# Editing a minibinder against a DUF7344 protein

The target is a DUF7344 domain-containing protein from Halobacteria.

Target sequence: MLDSSTLFDLLGERNRRRLLLLLCEEESVTVPDGLRTRGATAREDSGALGANPEDERGSDQLTLRLRHCHLPKLEEEGLVRWDREAGTVTRGPRFASVEPALELIAANPEKFPGDLL

Starting binder: MEEEEERKIIKELLKERERRKKAYIEYFKKNGVEKKVEEYFRDIDELLKELIKKSPNPAEAAKLFLAIFIASMNLLLEEEGLSVEDFERYRNR

In silico complex, binder last:
């Protein structure tokens, strides 16, 4: 059972939002590689920002936060399944209950701030 | 009985959304950055109504929508140079 305070915490962080949106279109996402193109969708290589040395340090911190904070939170709520050894994330048993909302948001990007997605 | 509990949950979520919407509008106006906030709220209300109708679990979907609404408004605050922490203190006054 998800309350609004828990969802606010989960969705207040950009990488958790982005991962859930990617899972609407992908059967699995490799972490951190599938999230390395910060600020762009994984399907648009022209938006990749990972070549900067500062981005490399940010990517290392992203990996640590994904493994120790973000993925455990999403897994605990049943939104994702995380194969820690393979480094892959798939939809969890509760994902279907939030998927229509995620899809509606993704279909209406002009109605939300650009940094949300 | 389960429908009654679900209806109660949705009603409380809608009340909380209205409370937060009013607080954001007041704060944006107080700080002179009222831009398209009212347009966002009208469009978001229509999306929420559509979501509640279509979702197999309307209460869970409404919870997610409220969280996305809050994240969106906080991003707009930050884009205008306003502190989310200061806004939360204002809202809880």
């Amino acid at each position: 059972m998800l309350d609004s305070s828990t969802l606010f915490d989960l969705l207040g962080e950009r990488n958790r939002r982005r991962l859930l949106l990617l899972l609407c279109e992908e059967e699995s996402v490799t972490v951190p590689d599938g999230l390395r193109t910060r600020g762009a969708t994984a399907r648009e290589d022209s938006g990749a920002l990972g070549a900067n040395p500062e981005d490399e340090r940010g990517s290392d911190q992203l990996t640590l936060r994904l493994r120790h904070c973000h993925l455990p939170k999403l897994e605990e709520e049943g939104l994702v399944r995380w194969d820690r050894e393979a480094g892959t994330v798939t939809r969890g048993p509760r994902f279907a209950s939030v998927e229509p909302a995620l899809e509606l948001i993704a279909a209406n990007p002009e109605k939300f701030p650009g940094d949300l997605l | 009985m389960e429908e009654e509990e679900e209806r109660k949950i949705i009603k409380e979520l809608l009340k909380e959304r209205e409370r937060r919407k009013k607080a954001y509008i007041e704060y944006f106006k107080k700080n002179g950055v009222e831009k398209k906030v009212e347009e966002y709220f009208r469009d978001i209300d229509e999306l929420l109504k559509e979501l509640i109708k279509k979702s197999p679990n309307p209460a869970e979907a409404a919870k997610l929508f409220l969280a996305i609404f809050i994240a969106s408004m906080n991003l707009l605050l930050e884009e205008e140079g306003l502190s989310v922490e200061d806004f939360e203190r204002y809202r809880n006054r």

All structures and binding outcomes here are predictions from a modeled interface, not measurements.

## The face toward the target's tail

Step 1 changes the binder's serine 72 to tyrosine, giving a far poorer predicted binder. Ser72, on helix 3, rests against target Pro113, and with tyrosine the model cannot place the binder reliably. The ring probably needs more room than this spot offers. The starting design remains the template, the best design so far on which each edit is made.

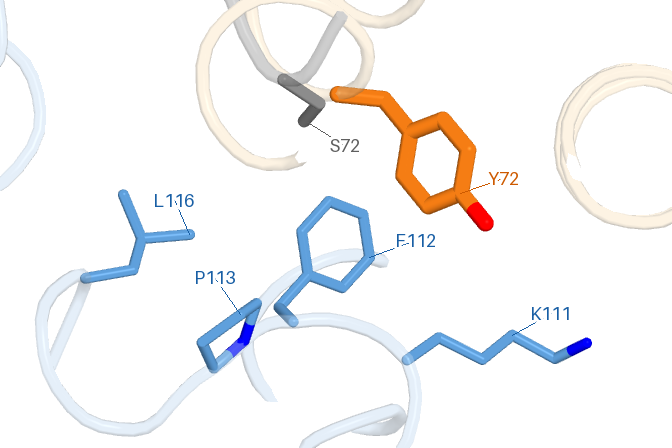
Serine 72 to tyrosine, with the old side chain gray, the new one orange, and target Lys111, Phe112, Pro113 and Leu116 blue. Dashes in these pictures mark polar contacts in a single prediction; the text counts only contacts that most of the models share.

Step 2, aspartate 43 to tyrosine on helix 2, is predicted to weaken binding. Asp43 lies against target Lys111, while the variant has no dependable docking. Losing a negative charge beside the lysine may be the cost, and Asp43 stays.

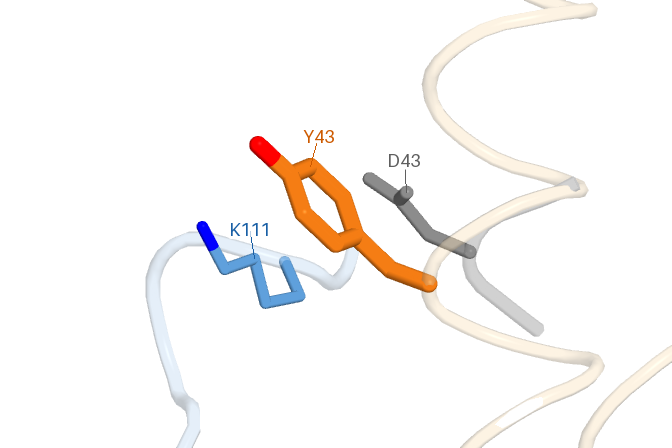
Aspartate 43 to tyrosine beside target Lys111.

Step 3 pairs serine 72 to alanine with leucine 76 to isoleucine, leaving predicted binding about the same. Both helix 3 positions touch target Pro113 before and after, which suggests that the serine hydroxyl is dispensable in this template. Neither edit is kept.

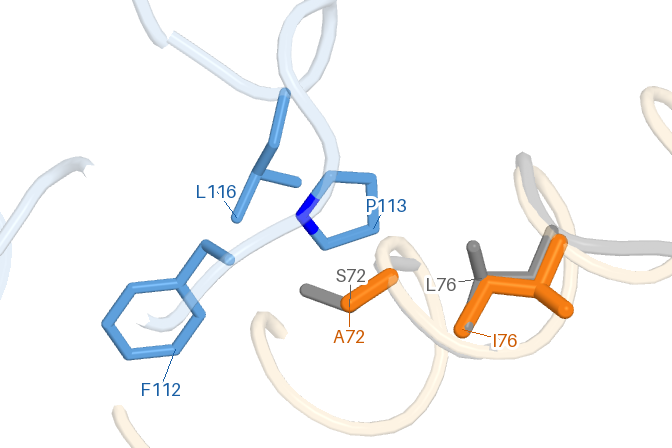
Serine 72 to alanine and leucine 76 to isoleucine near target Phe112, Pro113 and Leu116.

## The hydrophobic center

In step 4, leucine 47 to glycine is computed to be strongly unfavorable. Leu47 reaches from helix 2 to target Leu104, Asn108, Lys111 and Phe112. Glycine has no side chain to fill that space and may also loosen the helix. The modeled complex becomes uncertain, and the edit is dropped.

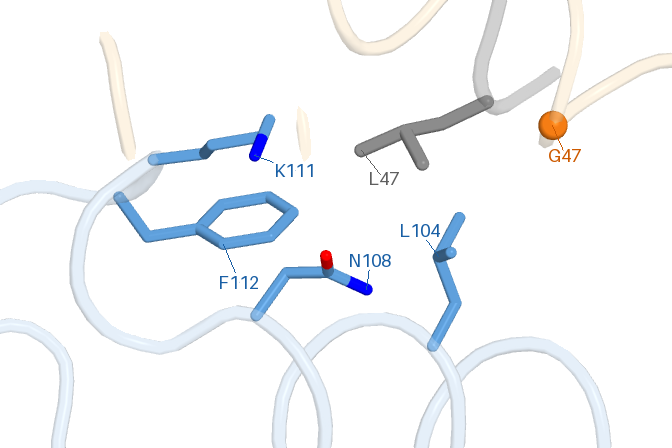
Leucine 47 to glycine among target Leu104, Asn108, Lys111 and Phe112.

Step 5 turns leucine 64 to lysine, making the design far less likely to bind, by the model. On helix 3, Leu64 nestles among target Leu7, Leu11, Val98, Ala101 and Leu102. No convincing complex emerges with lysine, probably because burying a charge among these oily side chains is costly. The template keeps its leucine.

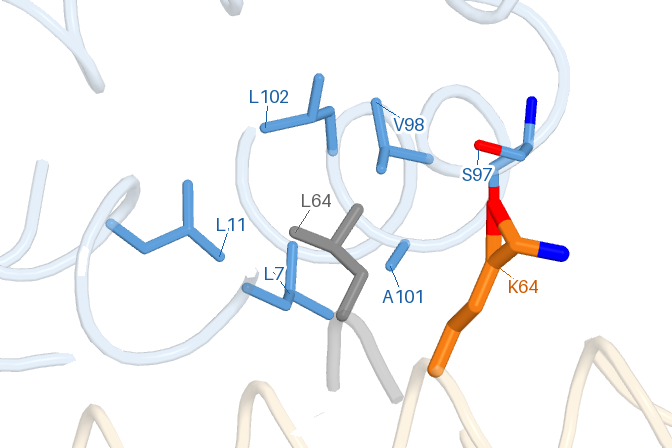
Leucine 64 to lysine amid target Leu7, Leu11, Val98, Ala101 and Leu102.

## The rim of the interface

Step 6, lysine 63 to arginine on helix 3, is computed to be roughly neutral. Lys63 touches target Leu2 and Leu7 and hydrogen bonds to the Leu2 backbone, whereas arginine leans on target Met1. Elsewhere, binder Glu60 loses its salt bridge to target Arg94, and binder Tyr40 picks up target Pro113. These shifts may offset one another, and the template stands.

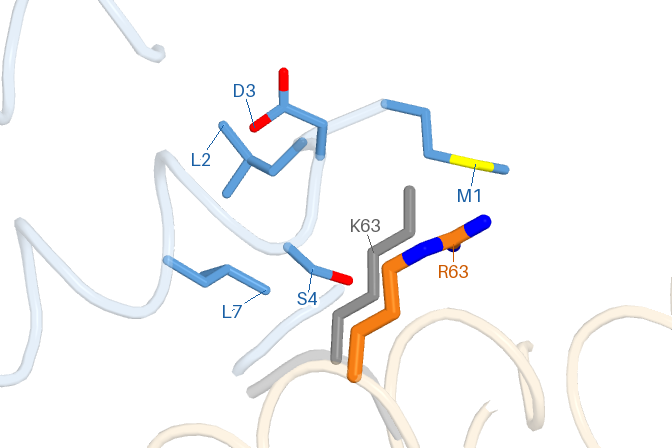
Lysine 63 to arginine beside target Met1, Leu2 and Leu7.

Step 7 combines glutamate 50 to glutamine with serine 72 to isoleucine, and the result is a poorer predicted binder. In the template, Glu50 on helix 2 grazes target Leu104 and Ser72 meets target Pro113. The variant's placement is unclear. Crowding at position 72 would fit step 1, but the edits cannot be judged separately, and both are discarded.

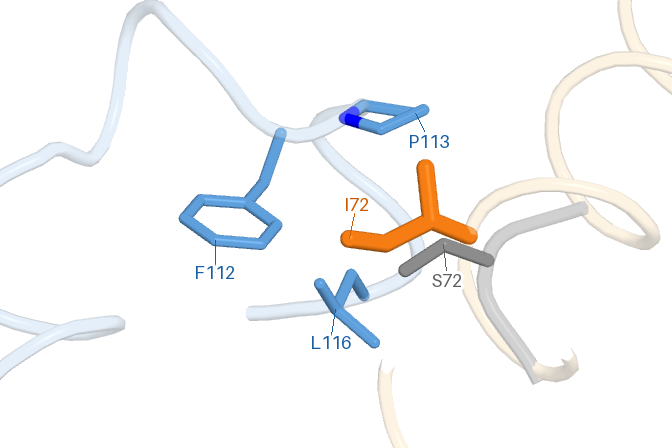
Serine 72 to isoleucine near target Phe112, Pro113 and Leu116.

In step 8, tyrosine 40 to aspartate makes little difference to predicted binding. The helix 2 tyrosine lies against target Lys111 and Phe112, while aspartate only brushes Lys111 and Pro113. Among other shifts, binder Phe65 reaches target Phe112 and binder Ser72 hydrogen bonds to the target's Pro113 backbone, perhaps compensating for the missing ring. The edit is not carried forward.

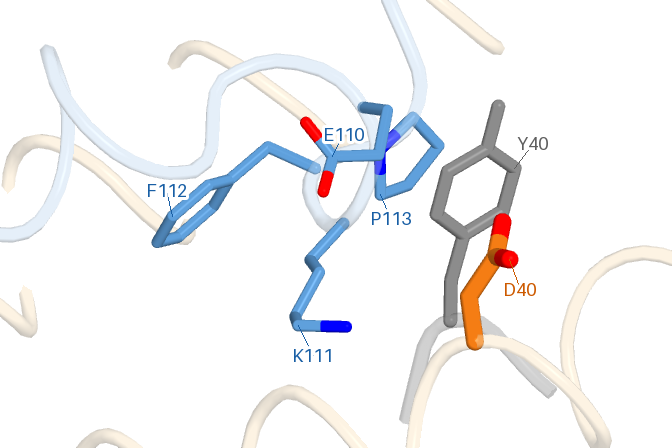
Tyrosine 40 to aspartate alongside target Glu110, Lys111, Phe112 and Pro113.

Step 9 makes two edits, arginine 17 to methionine and lysine 63 to glutamate, which together are predicted to weaken binding. The binder's Arg17, on helix 1, has no lasting contact with the target, while its Lys63 bonds to the target's Leu2 backbone. Glutamate cannot donate that hydrogen bond, but with no trustworthy docking and both edits present, the cause stays open. Neither is kept.

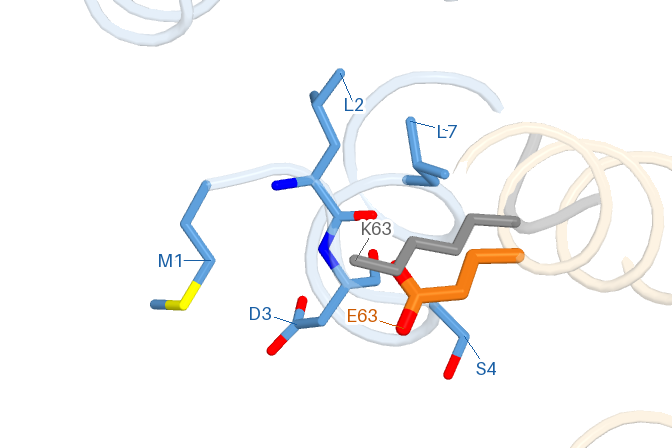
Lysine 63 to glutamate near target Met1, Leu2, Asp3, Ser4 and Leu7.

## Along helices 2 and 3

Step 10 changes alanine 71 to isoleucine, giving a better predicted binder. The small helix 3 alanine only skims target Leu11, Arg17 and Leu116, whereas isoleucine settles against target Phe8, Leu11 and Gly12. The larger hydrophobic side chain seems to fill spare room, outweighing losses such as the contact between binder Ala67 and target Leu11. This design becomes the template.

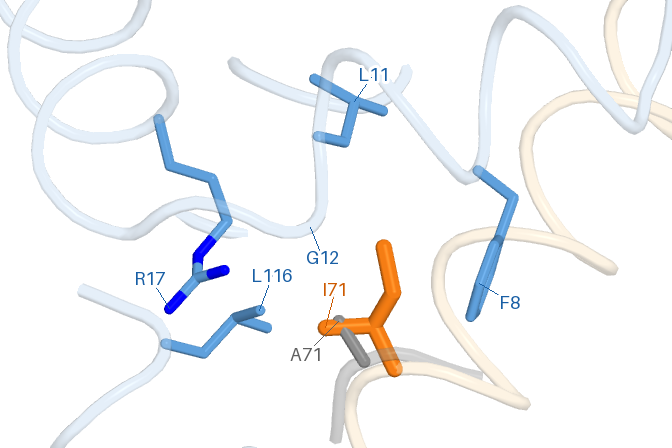
Alanine 71 to isoleucine among target Phe8, Leu11, Gly12, Arg17 and Leu116.

With leucine 47 to alanine and serine 72 to glutamate, step 11 is computed to be highly unfavorable. Alanine shortens the side chain that spanned target Leu104, Asn108, Lys111 and Phe112, and glutamate brings bulk and charge beside target Pro113. Either could explain why the model finds no clear binding position. The template is unchanged.

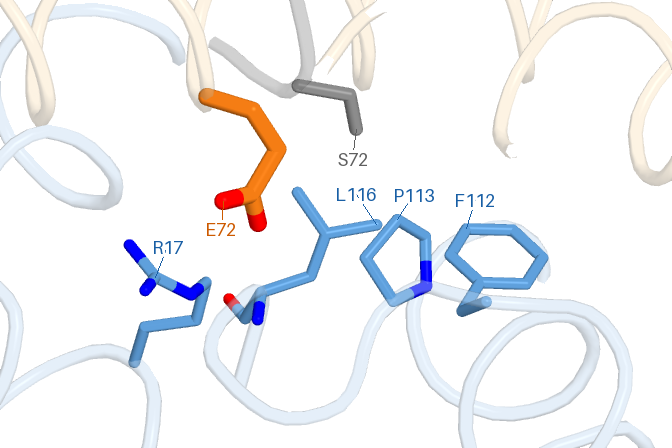
Serine 72 to glutamate near target Arg17, Phe112, Pro113 and Leu116.

Step 12, leucine 51 to methionine on helix 2, leaves the design about as likely to bind, by the model. The side chain keeps target Ala101 and trades Pro100 for Leu104, apparently an even exchange of nonpolar contact. Leu51 stays.

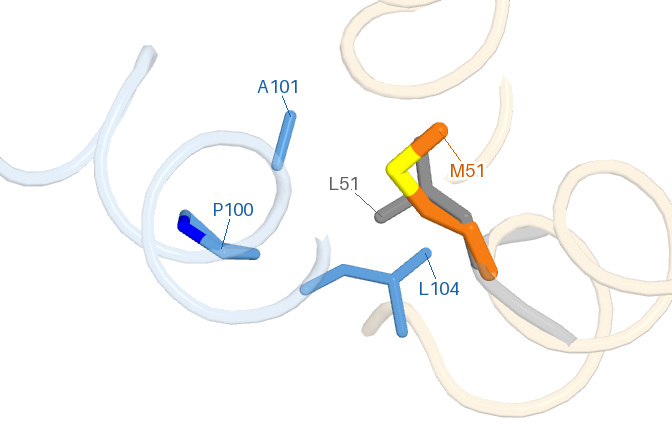
Leucine 51 to methionine beside target Pro100, Ala101 and Leu104.

Step 13 changes leucine 64 to asparagine and isoleucine 68 to histidine, and is predicted to weaken binding sharply. In the template, Leu64 meets target Leu7, Leu11, Val98 and Ala101, while Ile68, a helical turn away, meets target Leu11 and Ile105. The variant cannot be docked with confidence. Polar groups probably suit this greasy surface badly, though neither edit is tested alone. Both are dropped.

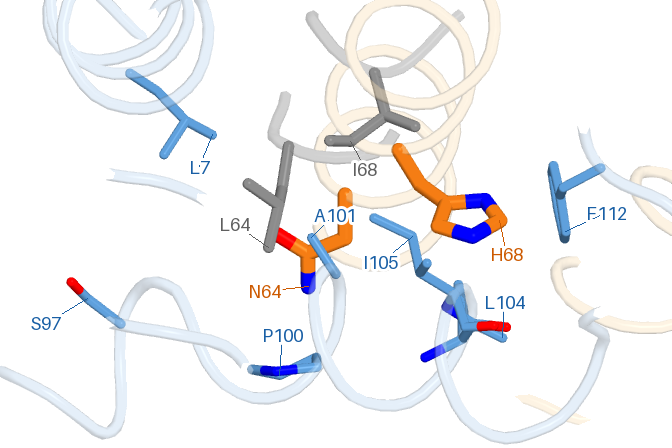
Leucine 64 to asparagine and isoleucine 68 to histidine near target Leu7, Ala101, Ile105 and Phe112.

In step 14, glutamate 50 to aspartate yields a comparable predicted binder. The shorter side chain gives up a faint contact with target Leu104 that seems to matter little. The template retains Glu50.

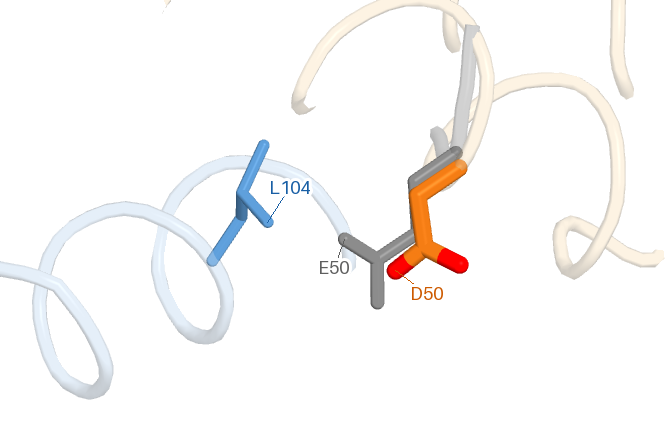
Glutamate 50 to aspartate beside target Leu104.

## The middle of helix 3

Step 15 joins isoleucine 68 to methionine with isoleucine 70 to leucine, and is predicted to strengthen binding greatly. Met68 keeps the isoleucine's contacts with target Leu11 and Ile105 and extends to target Arg17 and Leu116. Leu70 only grazes target Phe8, on which Ile70 rested. Elsewhere, binder Glu60 gains a hydrogen bond to the target's Leu2 backbone and binder Leu64 regains target Leu102, while some contacts lapse, including that of binder Leu47 with target Phe112.

Methionine's flexible reach is a plausible explanation, but the credit belongs to the pair. Both edits enter the template.

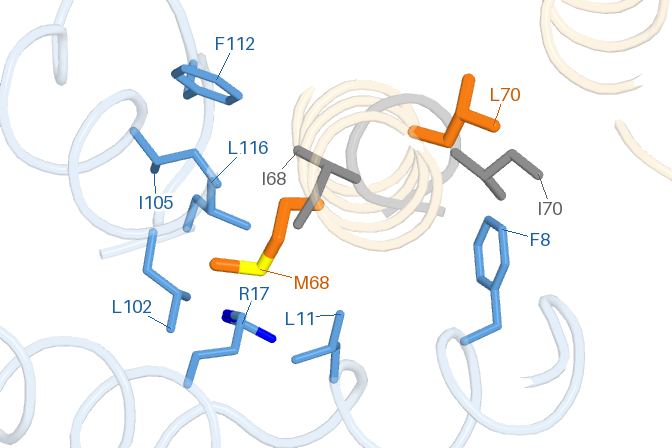
Isoleucine 68 to methionine and isoleucine 70 to leucine with target Phe8, Leu11, Arg17, Ile105 and Leu116.

Step 16, leucine 64 to aspartate plus asparagine 74 to phenylalanine, produces a much poorer predicted binder. Leu64 sits among target Leu11, Val98, Ala101 and Leu102, and Asn74 just reaches target Phe8. The variant has no reliable bound arrangement. A buried charge is the likely problem, as in step 5, although the new phenylalanine may contribute. Neither edit is retained.

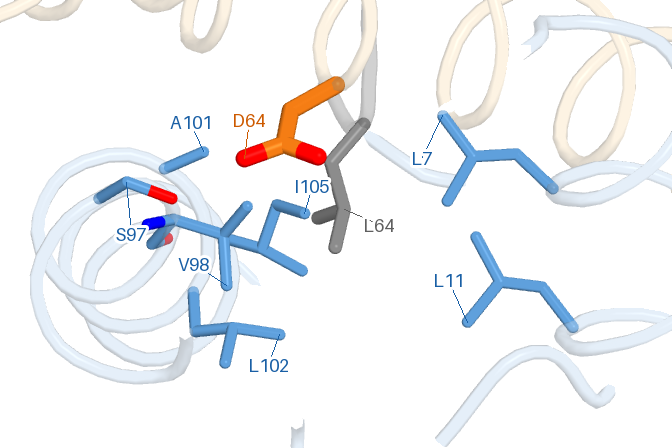
Leucine 64 to aspartate, laid onto the earlier design's pose, among target Leu11, Val98, Ala101 and Leu102.

Step 17 changes serine 72 to threonine, making the design far less likely to bind, by the model. In this template, Ser72 touches target Phe112, Pro113 and Leu116 and hydrogen bonds to the Pro113 backbone. Threonine still touches Pro113 but loses the rest, and binder Glu60 loses its bond to target Leu2. Even an extra methyl group appears to crowd this site, so Ser72 stays.

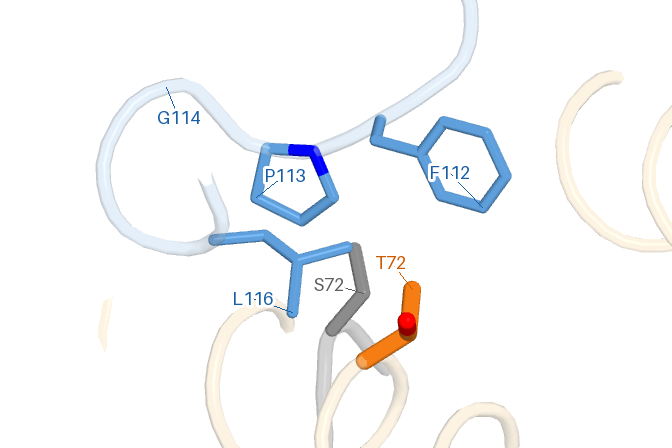
Serine 72 to threonine beside target Phe112, Pro113, Gly114 and Leu116.

## The whole interface

The best design overall is the template from step 15, a far better predicted binder than the start. It carries isoleucine 68 to methionine, isoleucine 70 to leucine and alanine 71 to isoleucine.

Final binder: MEEEEERKIIKELLKERERRKKAYIEYFKKNGVEKKVEEYFRDIDELLKELIKKSPNPAEAAKLFLAMFLISMNLLLEEEGLSVEDFERYRNR

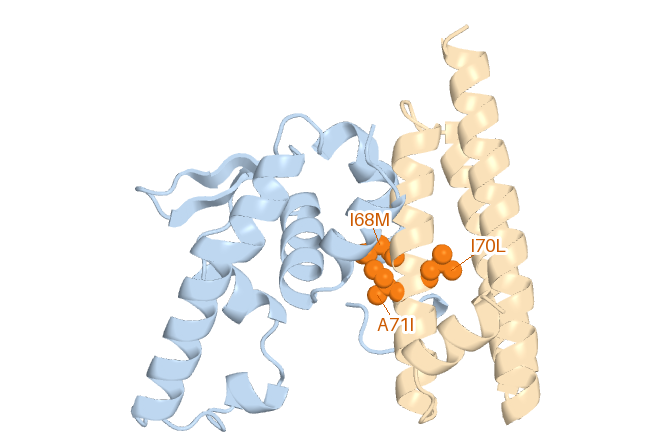
The final complex, with the target pale blue, the binder pale orange and the side chains that differ from the start as orange spheres.

The predictions favor a broad hydrophobic face on the binder. On helix 3, Leu64, Phe65, Met68 and Ile71 cover target Phe8, Leu11, Ala101, Ile105 and Leu116, with Leu47 on helix 2 lying against target Leu104. Isoleucine is preferred over alanine at position 71, and methionine at 68 is favored together with leucine at 70.

Beside target Pro113, the model favors a small residue at binder position 72: serine, or possibly alanine, which was tried only in a paired edit of the starting design. At the rim, it favors keeping binder Asp43 next to target Lys111, and probably a positive side chain at position 63. Binder positions 40, 50, 51 and 76 each tolerate a substitution.

The changes to avoid, by these predictions, are charged or polar residues at binder position 64, a shortened side chain at 47 and anything larger than serine at 72.